Engineer: The target is the eukaryotic large ribosomal subunit protein uL14: MAQKGKGVINGTKFRTTLGLPVGANINCADNSGAKSLCIVAVTRVRGRLNRLPSSGPGSMVLVTVKKGKPELKKKITIAIIIRQKKSWRRKDGNFVLFEDNAAVIANPKGDLKGSSIAGPVAKECADLWPKIAAIANSIL

The starting binder is a nanobody: QVQLQESGGGLVQPGGSLRLSCAASGSIASVLLMGWYRQPPGKQREWVATIYSDGNTEYADSVKGRFAISRDNAKNTVYLQMNDLKPEDTAVYYCNAESIRGTSWGQGTQVTVSS

Backbone model:
Amino acid sequence: MAQKGKGVINGTKFRTTLGLPVGANINCADNSGAKSLCIVAVTRVRGRLNRLPSSGPGSMVLVTVKKGKPELKKKITIAIIIRQKKSWRRKDGNFVLFEDNAAVIANPKGDLKGSSIAGPVAKECADLWPKIAAIANSIL
Amino acid sequence: QVQLQESGGGLVQPGGSLRLSCAASGSIASVLLMGWYRQPPGKQREWVATIYSDGNTEYADSVKGRFAISRDNAKNTVYLQMNDLKPEDTAVYYCNAESIRGTSWGQGTQVTVSS
Repeated sequence: MAQKGKGVINGTKFRTTLGLPVGANINCADNSGAKSLCIVAVTRVRGRLNRLPSSGPGSMVLVTVKKGKPELKKKITIAIIIRQKKSWRRKDGNFVLFEDNAAVIANPKGDLKGSSIAGPVAKECADLWPKIAAIANSIL
Repeated sequence: QVQLQESGGGLVQPGGSLRLSCAASGSIASVLLMGWYRQPPGKQREWVATIYSDGNTEYADSVKGRFAISRDNAKNTVYLQMNDLKPEDTAVYYCNAESIRGTSWGQGTQVTVSS
């Protein structure tokens, strides 16, 4: 899987604070029919043994659908995190947070199940996922 | 940990078929989905197919209708049936598994499609 890194140059690499652990409940912000999701795993992790991973904006996660259309409920599917409530520091020194935790349903390539996204998308997510950037109404 | 071993790669003529296998061992009860990726010469690894825990499947557009992913739960093995192979299908094929602890990858198996 391809992964866009933040620049690694002389100095400290900026990291987003990963505020969404396995077990977190999050909103589904697309029009796929899913309403509420629970994170069951994080994909593309850098391998810390015997640890459950956490996720943040732009992470690809495995979720179960907790609320939504009956055909979607209890199935494991893939989602991409677009908003996080827990603040993080950006490269310019500003802190950013969103009003909720949210994700959209996708396949492993990043193609979206829905056709629209409600609410803003974090810039960190949009930078990694062109399909999300293309349909986002607002990128913050 | 989940260990994955691919097999079934080889040299095949355009239009031919191959079946890849991915045998899983270790902590397999924690596996939530499995899939196939490929890395063509000089290119980045790209997604090919996924089989979810409920048996649903998804495919990359470039392989829809030609490839089929399946699973034999008794053998803990996932297969990729590749039909109507084309030179652009030439790549190292990797199996992966997503579990609650993270992603596991196999070592890869070479598929070469050439006349």

What does the site look like?

Analyst: It combines strands and loops. The binder's Leu32, Leu33 and Tyr52 cover a hydrophobic strand patch formed by the target's Leu62, Ile76 and Ile78, and its Asp54 pairs with target Lys75. Framework Trp47 rests on the target's Asn107 to Lys109, while CDR3 meets Thr43 and Arg44. Numbering is sequential along each chain, not by an antibody scheme. Every structure and effect here is predicted, and none is measured.

Engineer: Each step modifies the template, meaning the best design so far. What does R101I+G102V do in CDR3?

Analyst: It is far inferior by the score. Arg101 only grazes the target's Asn50 and Arg51, and Gly102 its Val42 and Val45, yet the variant has no reliable pose. Two branched side chains may restrict the loop, but their effects cannot be separated.

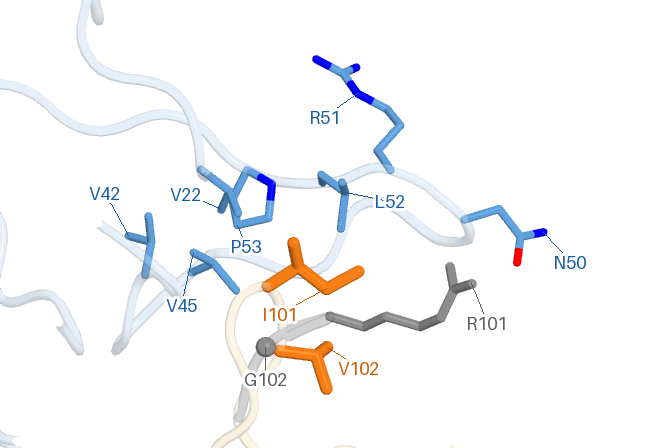
R101I+G102V is laid onto the earlier pose near target Val42, Val45, Asn50 and Arg51, with old side chains gray, new ones orange and target residues blue. Here and below, any dashes link polar atoms that lie close in one sampled model; some don't hold up in repeat predictions, and the text doesn't count them.

Engineer: And Y52F+D54Q in CDR2?

Analyst: The pair is predicted to improve binding and becomes the template. Tyr52 lies against target Ile78, whereas Phe52 covers Ile76 and Thr77 too. Gln54 gives up the salt bridge, but leans on Lys75 and Ile76 and hydrogen-bonds to the Ile76 backbone. The binder's Thr103 also gains a bond to target Val45. A nonpolar ring and an amide plausibly suit this strand, though neither can take sole credit.

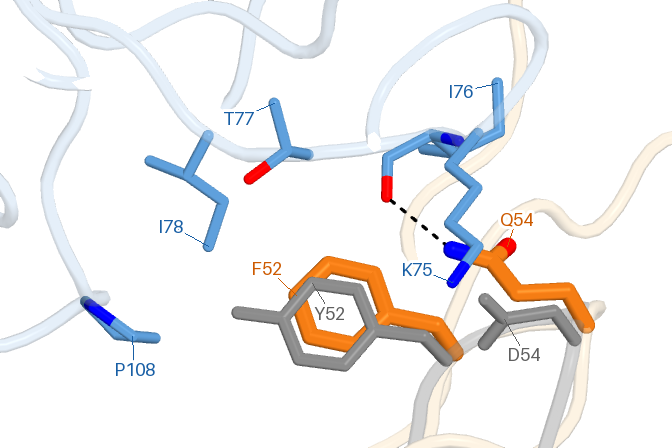
Y52F+D54Q is shown with target Lys75, Ile76, Thr77 and Ile78.

Engineer: What about E58Q, also in CDR2?

Analyst: It is superior by the score and is carried forward. Both side chains just brush the target's Asn107 and Pro108, so local contacts don't explain the gain. Removing the charge may help, and the binder's Arg101 gains a backbone-to-backbone hydrogen bond with target Gly47.

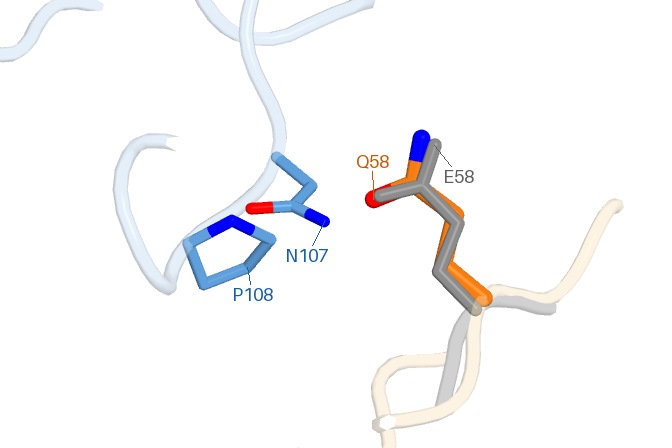
E58Q is shown beside target Asn107 and Pro108.

Engineer: Suppose we add Q58D+T103D, in CDR2 and CDR3.

Analyst: That is predicted to destabilize the complex greatly. Thr103 hydrogen-bonds to the backbone of target Arg44 and Val45, but Asp103 merely skims Arg44. Asp58 stays peripheral, the pose shifts, and the bond to Gly47 disappears. Losing those backbone bonds is a likely cause, although Asp58 may contribute.

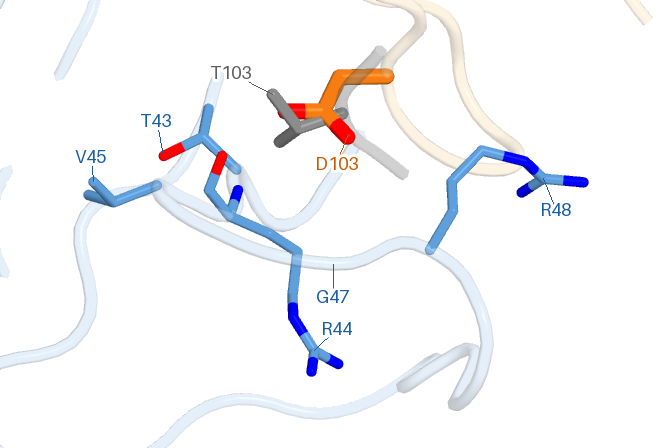
T103D is shown with target Thr43, Arg44 and Val45.

Engineer: What happens with I100R in CDR3?

Analyst: The score is essentially unchanged, so the template stays. Ile100 lightly touches target Val40, Ala41, Leu52 and Pro53, and arginine adds only a glancing contact with Val22. Neither seems to engage this nonpolar surface closely.

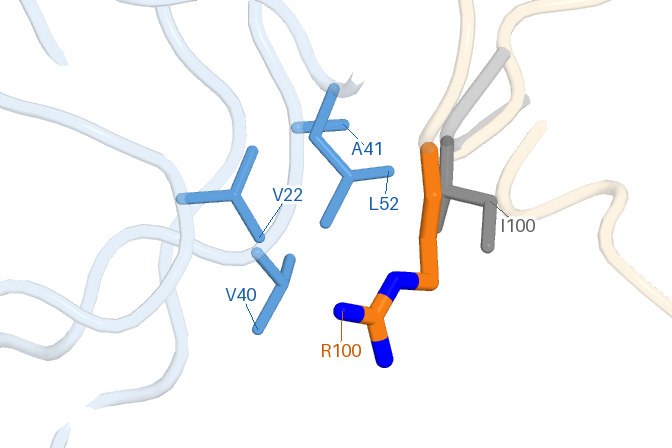
I100R is shown near target Val22, Val40, Ala41 and Leu52.

Engineer: How does Q54D+Q58D fare in CDR2?

Analyst: It is inferior by the score and is dropped. Asp54 recovers the salt bridge to target Lys75 but loses glutamine's packing and its bond to Ile76, while Asp58 hardly reaches Asn107. New contacts from the binder's Leu32 and Arg101 evidently don't compensate. The amide may be worth more than the ion pair, but Asp58 confounds the comparison.

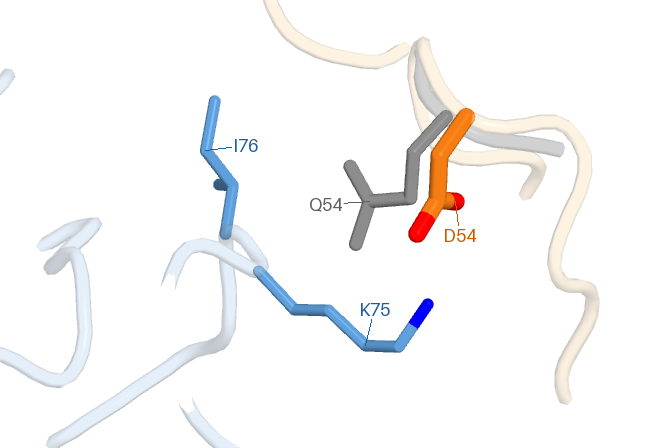
Q54D is shown with target Lys75 and Ile76.

Engineer: And S99E in CDR3?

Analyst: It is neutral by the score and is not kept. Serine and glutamate both make only faint contact with target Ala41. The binder's Glu98 gains packing on Leu62, and Thr103 on Arg44, without evident benefit.

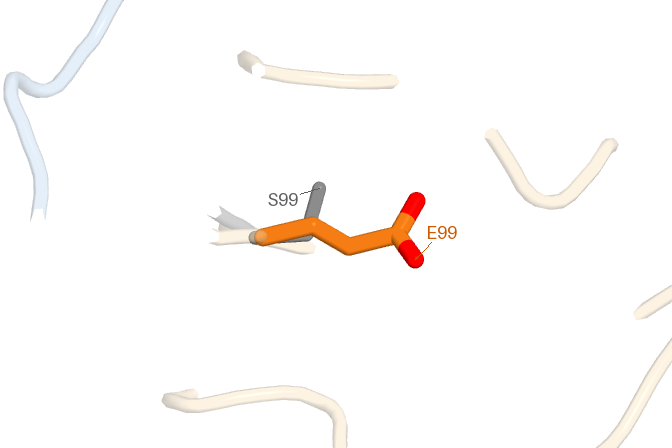
S99E is shown with no target residue close enough to draw.

Engineer: What comes of Q54A+G102P, in CDR2 and CDR3?

Analyst: It is predicted to impair binding severely. Ala54 cannot make glutamine's hydrogen bond, and Pro102 loses glycine's light contact with target Val45 and Gly47. The pose shifts. The binder's Asn56 takes over the bond to Ile76, but Leu33 leaves Ile78 and CDR3 loses its bonds to Arg44 and Gly47. Either the shortened side chain or the stiffened loop could be responsible.

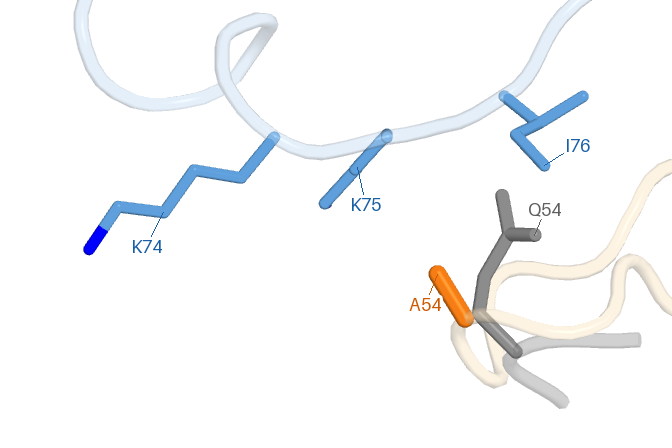
Q54A is shown near target Lys74, Lys75 and Ile76.

Engineer: What does N56D do in CDR2?

Analyst: This replacement is predicted to stabilize the complex, giving a new template. Asn56 has no persistent target contact, whereas Asp56 forms a salt bridge with Lys75. The likely advantage is that the lysine gets a partner while Gln54 remains. The binder's Arg101 also trades its Gly47 bond for one to the Arg51 backbone, and settles against Asn50 and Leu52.

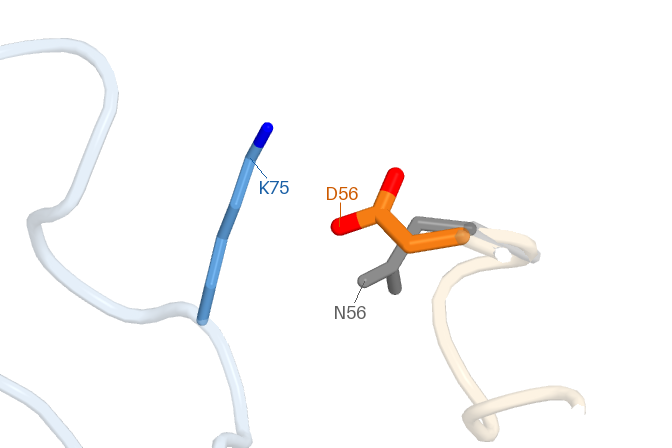
N56D is shown with target Lys75.

Engineer: What about Q54D alone on this template?

Analyst: It is much inferior by the score. Gln54 holds target Lys75 and Ile76, but with aspartate no dependable pose emerges. This step isolates the value of glutamine here. Besides losing the amide, the loop may suffer repulsion between its Asp54 and Asp56.

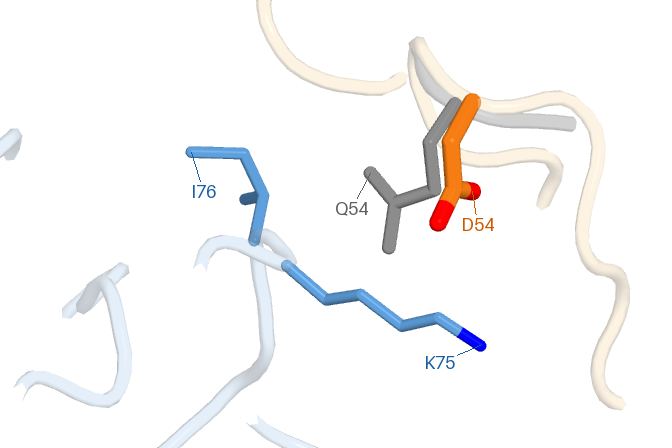
Q54D is laid onto the earlier pose beside target Lys75 and Ile76.

Engineer: And Q54E+I100R, in CDR2 and CDR3?

Analyst: A large loss of binding is predicted. The pose moves, neither new residue keeps a steady target contact, and the binder's Arg101 loses its hold on Asn50, Arg51 and Leu52. Since I100R is neutral on an earlier template, suspicion falls on Glu54, which has glutamine's length but cannot donate a side-chain hydrogen bond.

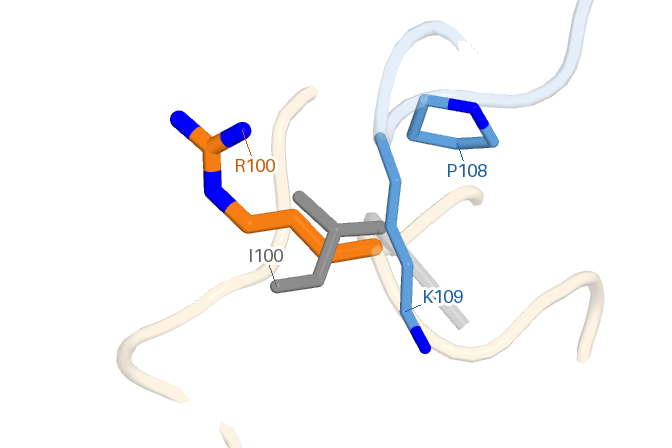
I100R is shown near target Pro108 and Lys109, with the old binder laid onto the new pose.

Engineer: How about L32V+F52S, in CDR1 and CDR2?

Analyst: The complex is predicted to be strongly destabilized. In the template, Leu32 sits against target Val40, Leu62 and Ile76, and Phe52 spans Ile76 to Ile78. With both shortened, no convincing pose is found, probably because too little nonpolar surface remains to cover the patch.

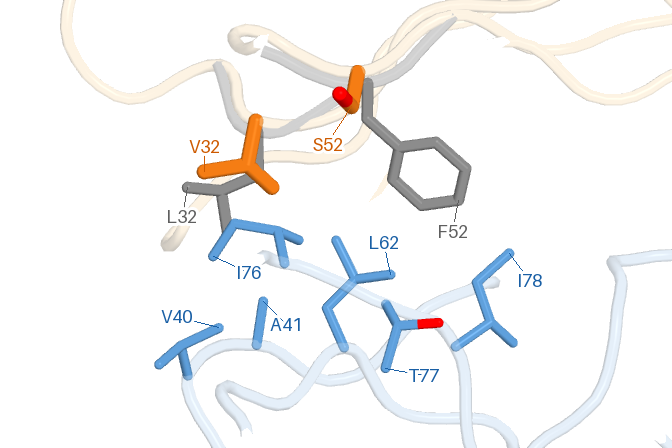
L32V+F52S is laid onto the earlier pose near target Val40, Leu62, Ile76 and Ile78.

Engineer: What does S53I+S99R do, in CDR2 and CDR3?

Analyst: It ties with the template by the score and is set aside. Ile53 packs against target Ile76, which serine only grazes, but the binder's Leu32 loses that same contact, so the two may cancel. Arg99 remains marginal at Ala41, and a new bond from the binder's Glu98 to the Arg44 backbone brings no net gain.

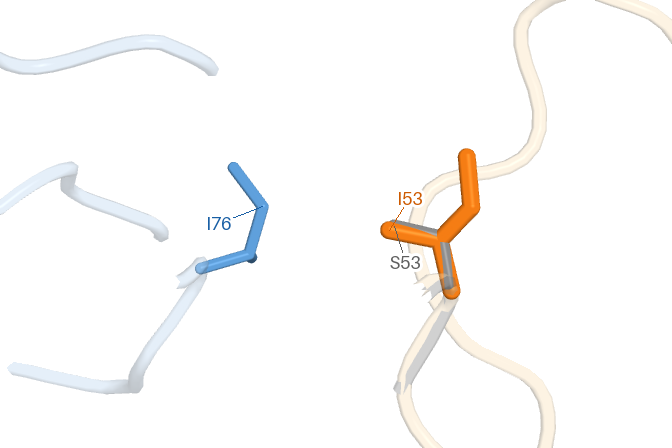
S53I is shown with target Ile76.

Engineer: And L33W+D56Y, in CDR1 and CDR2?

Analyst: It is predicted to impair binding sharply, and leaves no trustworthy pose. Leu33 fits against target Leu62 and Ile78, where tryptophan may be too bulky, and tyrosine cannot replace Asp56's salt bridge to Lys75. Either could account for the loss.

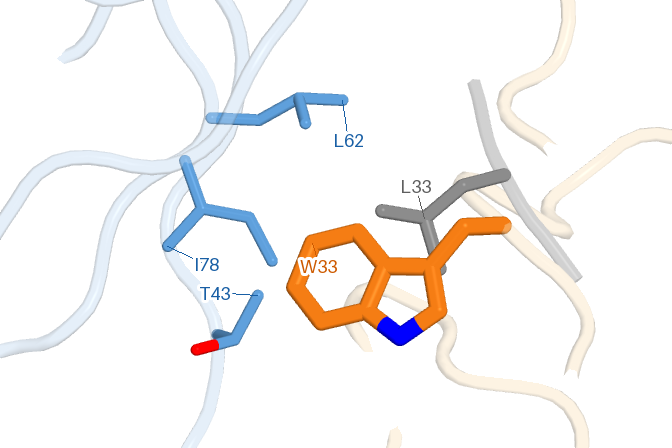
L33W is shown with target Thr43, Leu62 and Ile78.

Engineer: What does I100R do by itself, with Asp56 present?

Analyst: Predicted binding stays about level, and the template stands. Arginine skims the same target residues as isoleucine, including Val22, Val40 and Ala41, while the binder's Arg101 loses its packing on Asn50. This strengthens the case against Glu54 in the earlier pair.

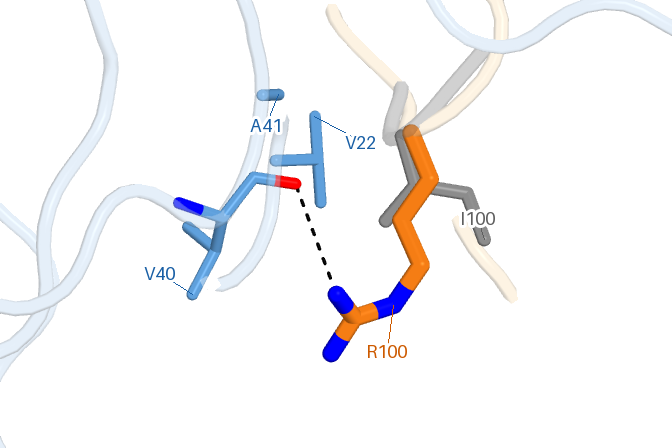
I100R is shown near target Val22, Val40 and Ala41.

Engineer: Which design is best overall?

Analyst: The one carrying Y52F+D54Q+N56D+E58Q, which is far superior to the start by the score and has a confidently predicted interface: QVQLQESGGGLVQPGGSLRLSCAASGSIASVLLMGWYRQPPGKQREWVATIFSQGDTQYADSVKGRFAISRDNAKNTVYLQMNDLKPEDTAVYYCNAESIRGTSWGQGTQVTVSS

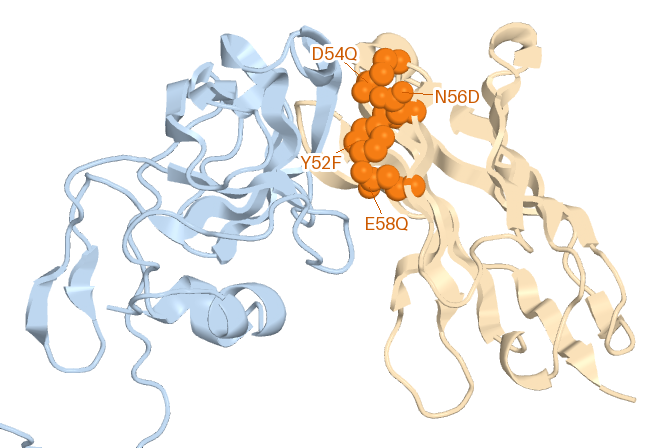
The whole final complex shows the target in pale blue, the binder in pale orange and the side chains that differ from the start as orange spheres.

Engineer: What does this target want from a binder?

Analyst: The predictions favor hydrophobic cover for its Leu62, Ile76 and Ile78, supplied by the binder's Leu32, Leu33 and Phe52, with Trp47 against the target's Pro108 loop. In CDR2 they favor an amide at 54 to bond with the Ile76 backbone, an acid at 56 for Lys75, and glutamine over glutamate at 58. In CDR3, Arg101 and Thr103 bond to the backbone of the target's Arg44 to Arg51 loop, while 99 and 100 tolerate charged replacements without gain.

They argue against an acid at 54, especially beside Asp56. On the evidence of paired replacements only, they also disfavor shrinking 32 and 52, enlarging 33, replacing Gly102 with valine or proline, and putting aspartate at 58 or 103. The binder's Asp61 remains near the like-charged target Asp111, a possible repulsion that no step tests.